Biochemist: The binder covers a patch of strands and loops on a polyketide cyclase from Comamonadaceae.

The target sequence is MHTFSTSIDIAQPVERAWSVMIDVDHWHEWTPSITSVRRLGGQPLAVGSRVLIRQPMFPPALWAVSALVPGERFSWVSVAPGLRVTGHHDVVPISGGSRATLGIEIDGLCGGLWARLTRAISERYLGYEAQGLKARAGDGAYRHGGLPRSPHR

The starting antibody Fv is VH: QVQLQESGPGLVKPSETLSLTCTVSGGSISSNFWSWIRQPPGKGLEWIGYIHSSPGAFYNPSLKSRVTISVDTAKNQFSLNLNSVTAADTAVYYCARDLELDISRNRVYFYMDVWGQGTPVTVSS VL: DIVMTQSPLSLPVTPGEPASMSCRSSQSLLFSGGNSFLDWYLQKPGQSPQLLIYLASNRASGVSDRFSGSGSGTNFTLKISRVEAEDVGVYYCMQNFQALPTFGPGTKVDIK

What does that surface offer?

Structural biologist: Numbering sequentially along each chain, and labelling only antibody residues heavy or light, it offers hydrophobic L40, L52, L62 and V79 among charged D25, R38, R39 and R50. Heavy CDR-H2 lies along L62 and V79, CDR-H3 follows R38 and R39, and the light chain covers the G41 to Q43 loop. All structures and binding effects here are computed, not measured.

Biochemist: How does affinity change with heavy P55F+A57I and light F97Y+A99G?

Structural biologist: Predicted affinity rises sharply, making this the reference. Heavy F55 keeps proline's backbone hydrogen bond to L62 and trades contact with A80 for L52, P60 and A61, plausibly burying more nonpolar surface. Heavy I57 bonds to V79 through its backbone. In CDR-L3, light Y97 adds a hydrogen bond to G42, while light G99 loses G48 but still bonds to R50. No single substitution can take the credit.

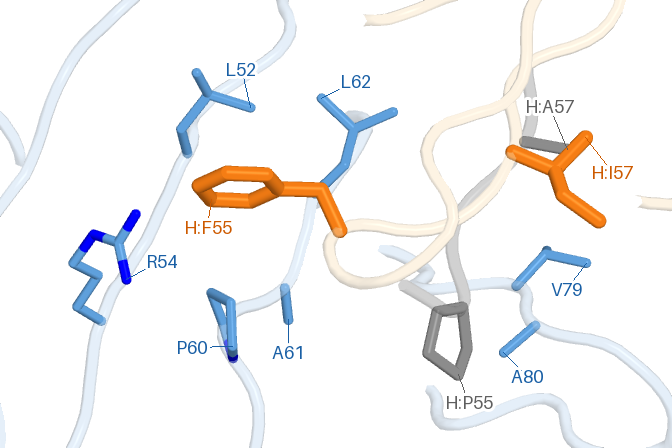
Heavy P55F+A57I near L52, P60, L62 and V79, with the old binder laid onto the new pose, old side chains gray, new ones orange and target residues blue. Throughout, dashed lines are the polar contacts of just the one model drawn; the text goes by what most predictions agree on, which may be fewer bonds.

Biochemist: Does heavy R105A+R107K improve recognition?

Structural biologist: No, predicted recognition worsens. Heavy R105 only grazed the target, and heavy K107 preserves the D25 salt bridge and R39 packing. Light-chain contacts with G42 and Q43 thin out while others appear, so the cause is unclear.

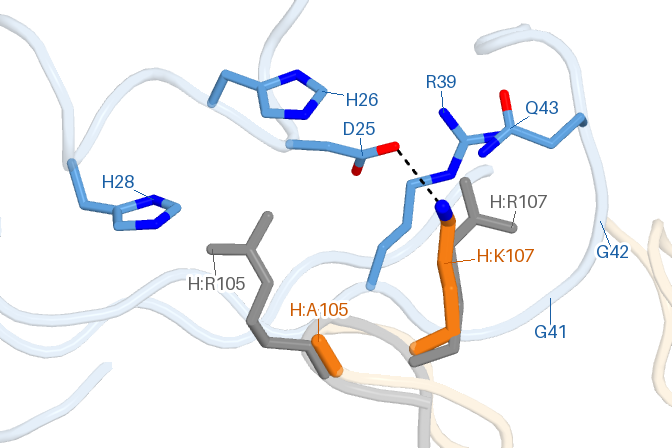
Heavy R105A+R107K near D25, H28 and R39.

Biochemist: Is the binder less sticky with heavy V108D and light F37Y?

Structural biologist: Yes, it is predicted to be far less sticky, with no reliable binding mode. Heavy V108 nestles against R38 and L40, and light F37 against G41 and G42. Burying a charge beside L40 may be costly, though neither substitution is tested alone.

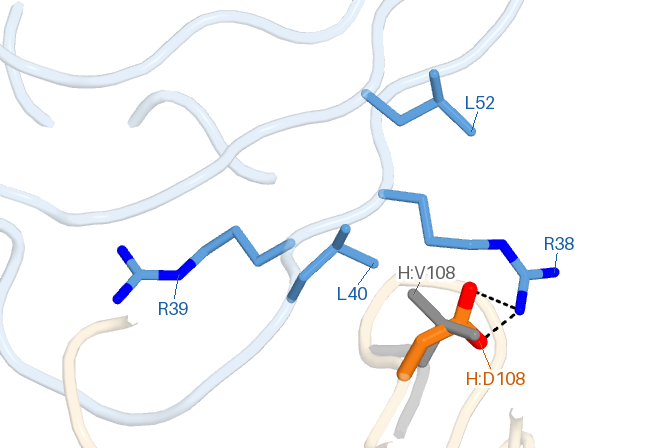
Heavy V108D near R38, R39 and L40.

Biochemist: Should heavy L99E+R107Y with light L100A bind worse than the reference?

Structural biologist: No, it is expected to bind better and becomes the reference. Heavy R107 paired with D25 but put positive charge near R39. Neutral heavy Y107 lies against D25, R39 and Q43 and hydrogen-bonds to all three. That may explain the gain, as heavy E99 and light A100 make no lasting contact, although indirect effects remain possible.

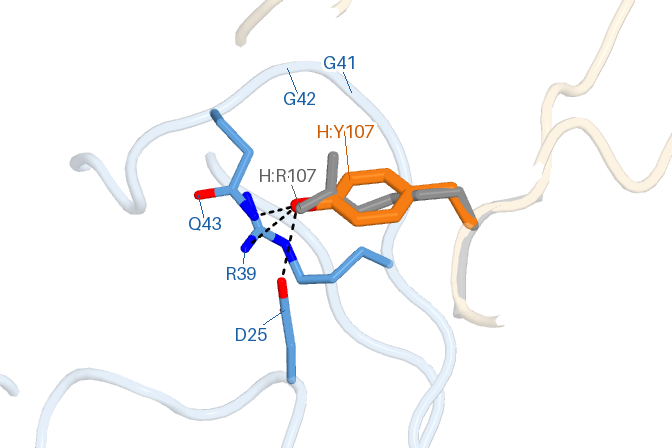
Heavy R107Y near D25, R39 and Q43.

Biochemist: Does heavy F33P+I57W+F58I+F110L improve affinity?

Structural biologist: No, predicted affinity drops steeply, and the complex cannot be modelled confidently. Three aromatic rings go at once: heavy F33, in CDR-H1, from L52 and L62; heavy F58 from R50 and A64; and heavy F110 from L40. Their loss could outweigh whatever the bulkier heavy W57 does near V79.

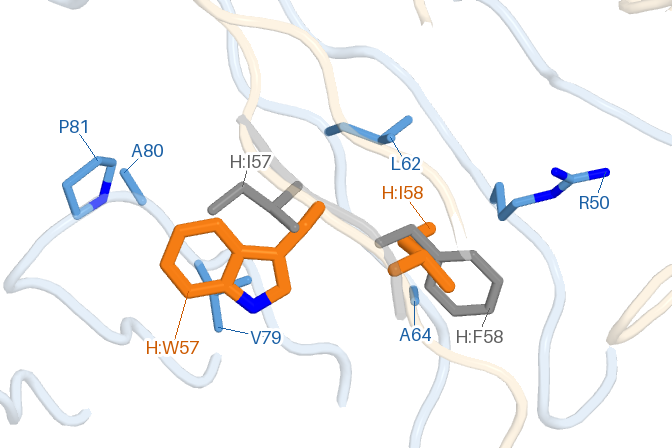
Heavy I57W+F58I near R50, A64, V79 and A80.

Biochemist: Does heavy F55L+F110N with light Y97L retain less affinity?

Structural biologist: Yes, far less in the prediction. Heavy L55 no longer reaches A61, polar heavy N110 scarcely meets L40, and light L97 lacks tyrosine's hydrogen bond to Q43. The salt bridge from heavy E100 to R38 also goes. Backbone bonds to L62 and G42 survive, suggesting they are not enough.

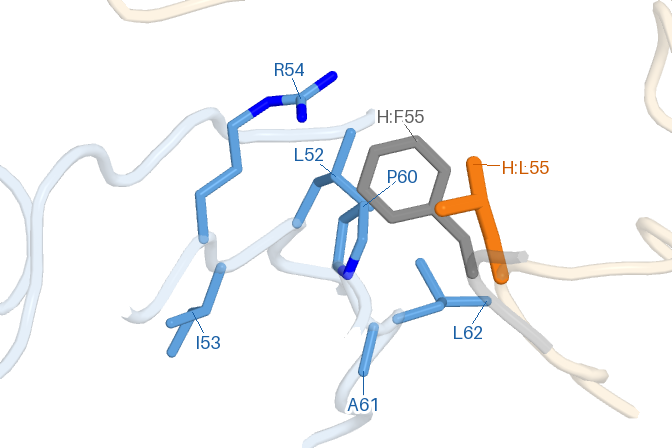
Heavy F55L near L52, P60, A61 and L62.

Biochemist: What happens to affinity with heavy F33L and light F31G?

Structural biologist: Predicted affinity falls a long way. Heavy L33 is still hydrophobic but loses both L52 and L62, so the ring's reach probably matters. Light F31 only brushed G41. Elsewhere, heavy Y107 loses its hydrogen bonds to D25 and R39.

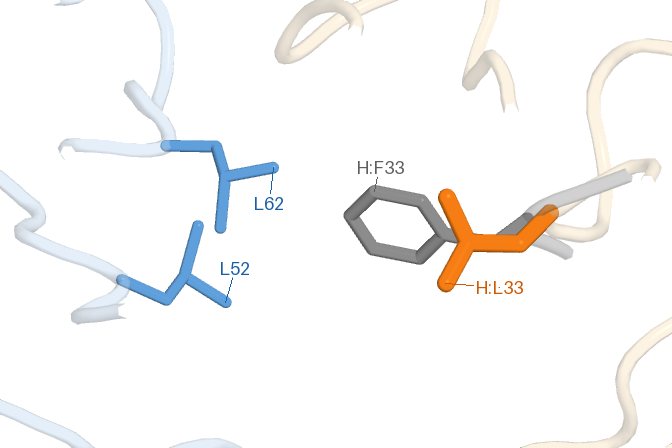
Heavy F33L near L52 and L62.

Biochemist: Does heavy D102M+V108I give better recognition?

Structural biologist: No, predicted recognition is essentially unchanged, so the reference stays. Heavy M102 replaces a salt bridge to R38 with packing against it. Heavy I108 gives up R38 but keeps L40 and the backbone bond to R39. Both seem tolerated, unless their effects cancel.

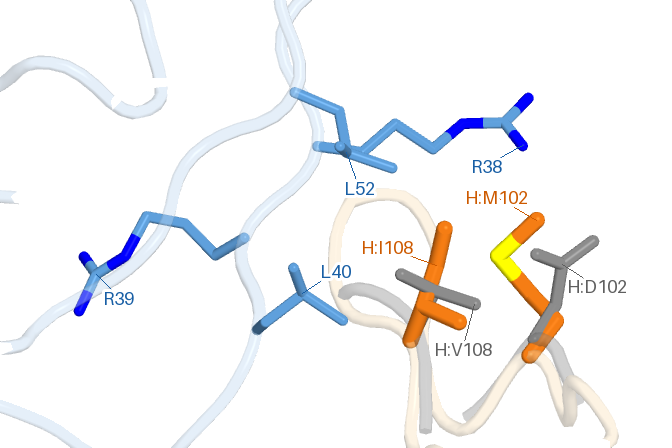
Heavy D102M+V108I near R38, R39 and L40.

Biochemist: Is heavy I57V+Y59S with light F37I less sticky?

Structural biologist: Yes, much less sticky as modelled. The shorter heavy V57 holds V79 but loses A80, heavy S59 drops a faint contact with V79, and light I37 leaves G41. Glycine exposes its backbone, which a flat ring may cover better than a branched side chain.

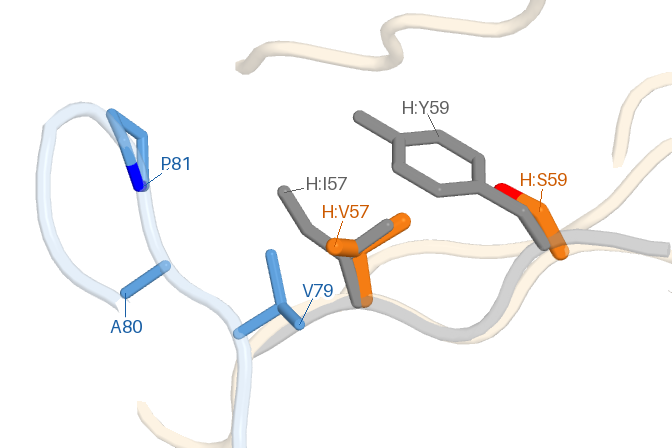
Heavy I57V+Y59S near V79 and A80.

Biochemist: Should heavy F33Y+V108W bind worse?

Structural biologist: Yes, it should bind far worse, and no dependable pose is predicted. Heavy Y33 brings a hydroxyl to a site against L52 and L62, while heavy W108 puts a double ring where valine fits between R38 and L40. Buried polarity or crowding could be responsible.

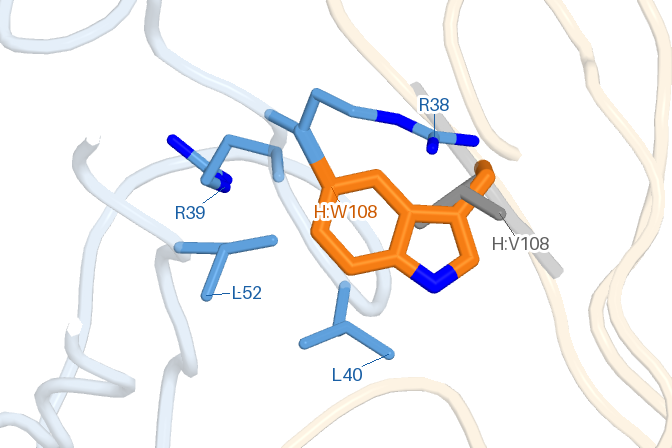
Heavy V108W near R38, L40 and L52.

Biochemist: Does affinity improve with heavy Y50W+Y59F?

Structural biologist: No, predicted affinity is about steady, and the reference stands. Heavy W50 exchanges a hydrogen bond to R50 for packing on L40, R50 and L62, while heavy F33 loses L62, perhaps an even trade. Heavy F59, like tyrosine, only skims V79.

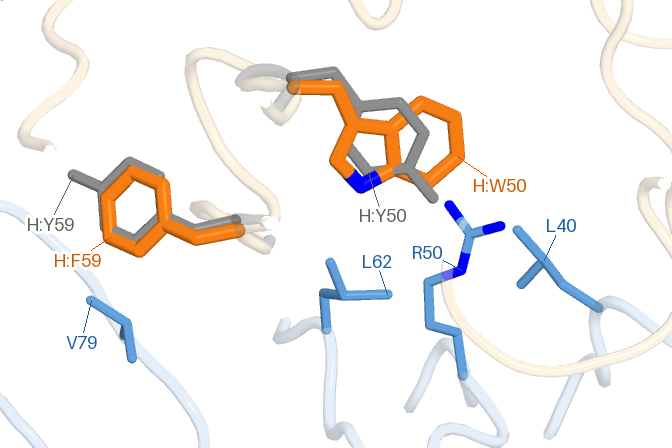
Heavy Y50W+Y59F near L40, R50, L62 and V79.

Biochemist: Does heavy F58D+Y111I with light F37Y+P101L retain less affinity?

Structural biologist: Yes, it is predicted to retain far less, with no trustworthy placement. Aspartate might seem a good partner for R50, but it removes the heavy F58 ring from R50 and A64. Light Y37 adds a hydroxyl near G41. Heavy Y111 and light P101 have no stable target contacts but could support the loops, so the blame is uncertain.

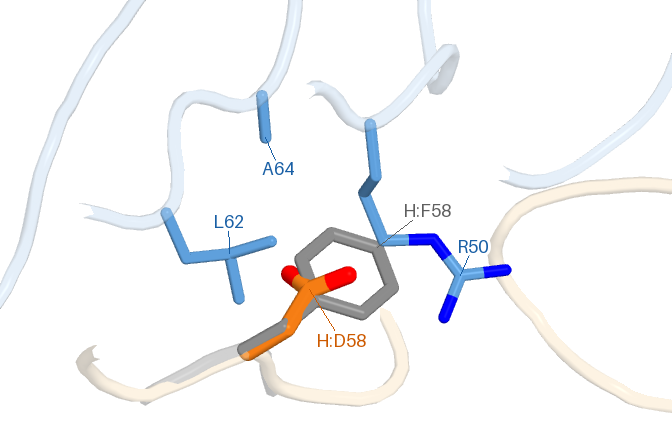
Heavy F58D near R50 and A64, with the variant laid onto the earlier design's pose.

Biochemist: How does affinity respond to heavy F33S+D102V+Y107G and light F37Y?

Structural biologist: Computed affinity falls heavily. Heavy S33 leaves both leucines, heavy G107 abandons tyrosine's hydrogen bonds, and both heavy-chain salt bridges to R38 vanish. Light Y37 still rests on G41, so the heavy substitutions look the likelier cause.

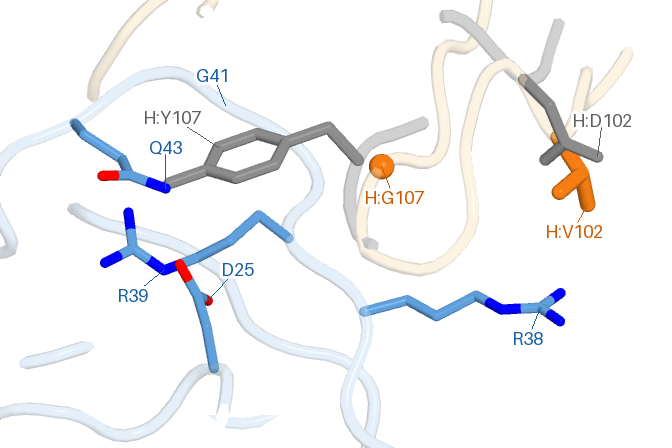
Heavy D102V+Y107G near D25, R38, R39 and Q43.

Biochemist: Does heavy I57W+R105P improve recognition?

Structural biologist: Yes, predicted recognition improves, and this becomes the reference. Heavy W57 loses the backbone bond to V79 but spreads over V79, A80 and P81, a nonpolar surface suited to a broad ring. Heavy P105 just grazes V37 and might stiffen CDR-H3, so either could contribute. The earlier loss with heavy W57 probably came from the accompanying substitutions.

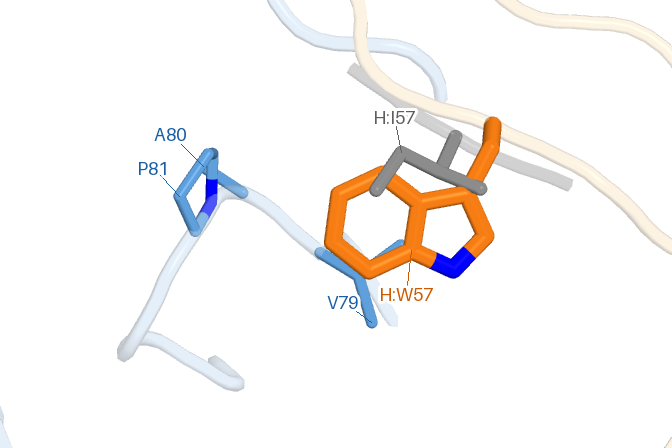
Heavy I57W near V79, A80 and P81.

Biochemist: Does heavy W57E+N106D+Y107L+F110Y make the binder less sticky?

Structural biologist: Yes, far less sticky by prediction, with no convincing pose. Heavy E57 brings charge to that nonpolar surface. Heavy N106 hydrogen-bonds to the backbone of D25, an acid that aspartate might repel. Heavy L107 cannot make tyrosine's side-chain hydrogen bonds, and heavy Y110 adds polarity near L40. Any of these could hurt.

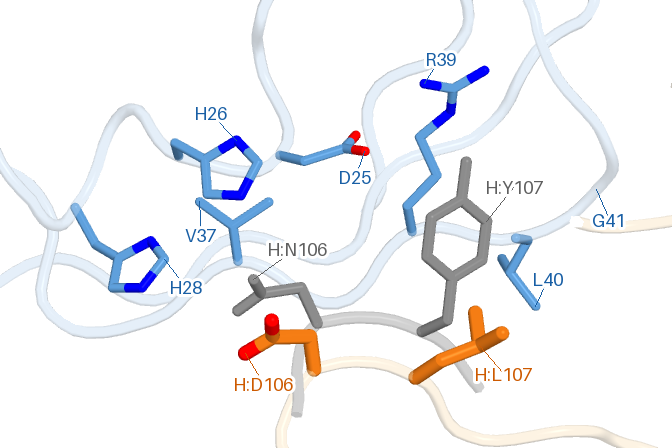
Heavy N106D+Y107L near D25 and R39, with the variant laid onto the earlier design's pose.

Biochemist: Which design is best overall?

Structural biologist: The one carrying heavy P55F+A57W+L99E+R105P+R107Y and light F97Y+A99G+L100A. It has a confidently modelled interface and is predicted to bind far better than the start.

Its sequence is VH: QVQLQESGPGLVKPSETLSLTCTVSGGSISSNFWSWIRQPPGKGLEWIGYIHSSFGWFYNPSLKSRVTISVDTAKNQFSLNLNSVTAADTAVYYCARDEELDISPNYVYFYMDVWGQGTPVTVSS VL: DIVMTQSPLSLPVTPGEPASMSCRSSQSLLFSGGNSFLDWYLQKPGQSPQLLIYLASNRASGVSDRFSGSGSGTNFTLKISRVEAEDVGVYYCMQNYQGAPTFGPGTKVDIK

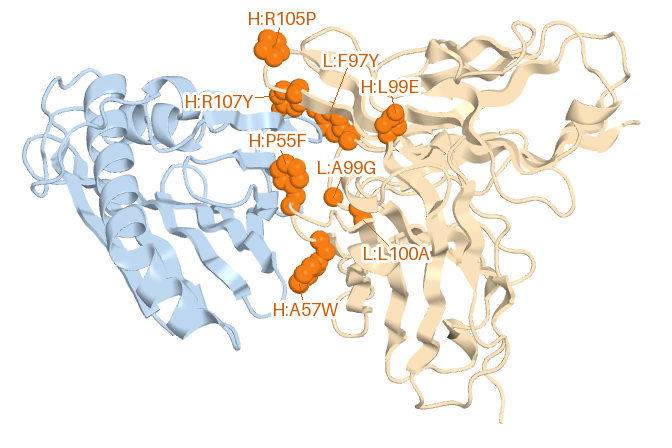
The final complex, with the target pale blue, the binder pale orange and side chains that differ from the start as orange spheres.

Biochemist: What does this target want from a binder?

Structural biologist: The predictions favor aromatic rings over its nonpolar surfaces: heavy F33 on L52 and L62, heavy F55 on L52 and P60, heavy W57 across V79 to P81, heavy F58 on A64 and R50, and heavy F110 on L40. They favor neutral, hydrogen-bonding heavy Y107 between D25 and R39, valine or isoleucine at heavy 108, and light F37 and Y97 along the glycine loop. Backbone bonds to R39, G42 and L62 accompany this packing. Heavy E100 and D102 complement R38, though the latter's charge appears replaceable.

Although every substitution comes in combination, the predictions argue against shrinking those rings, placing charge or hydroxyls against the hydrophobic patch, and crowding heavy 108.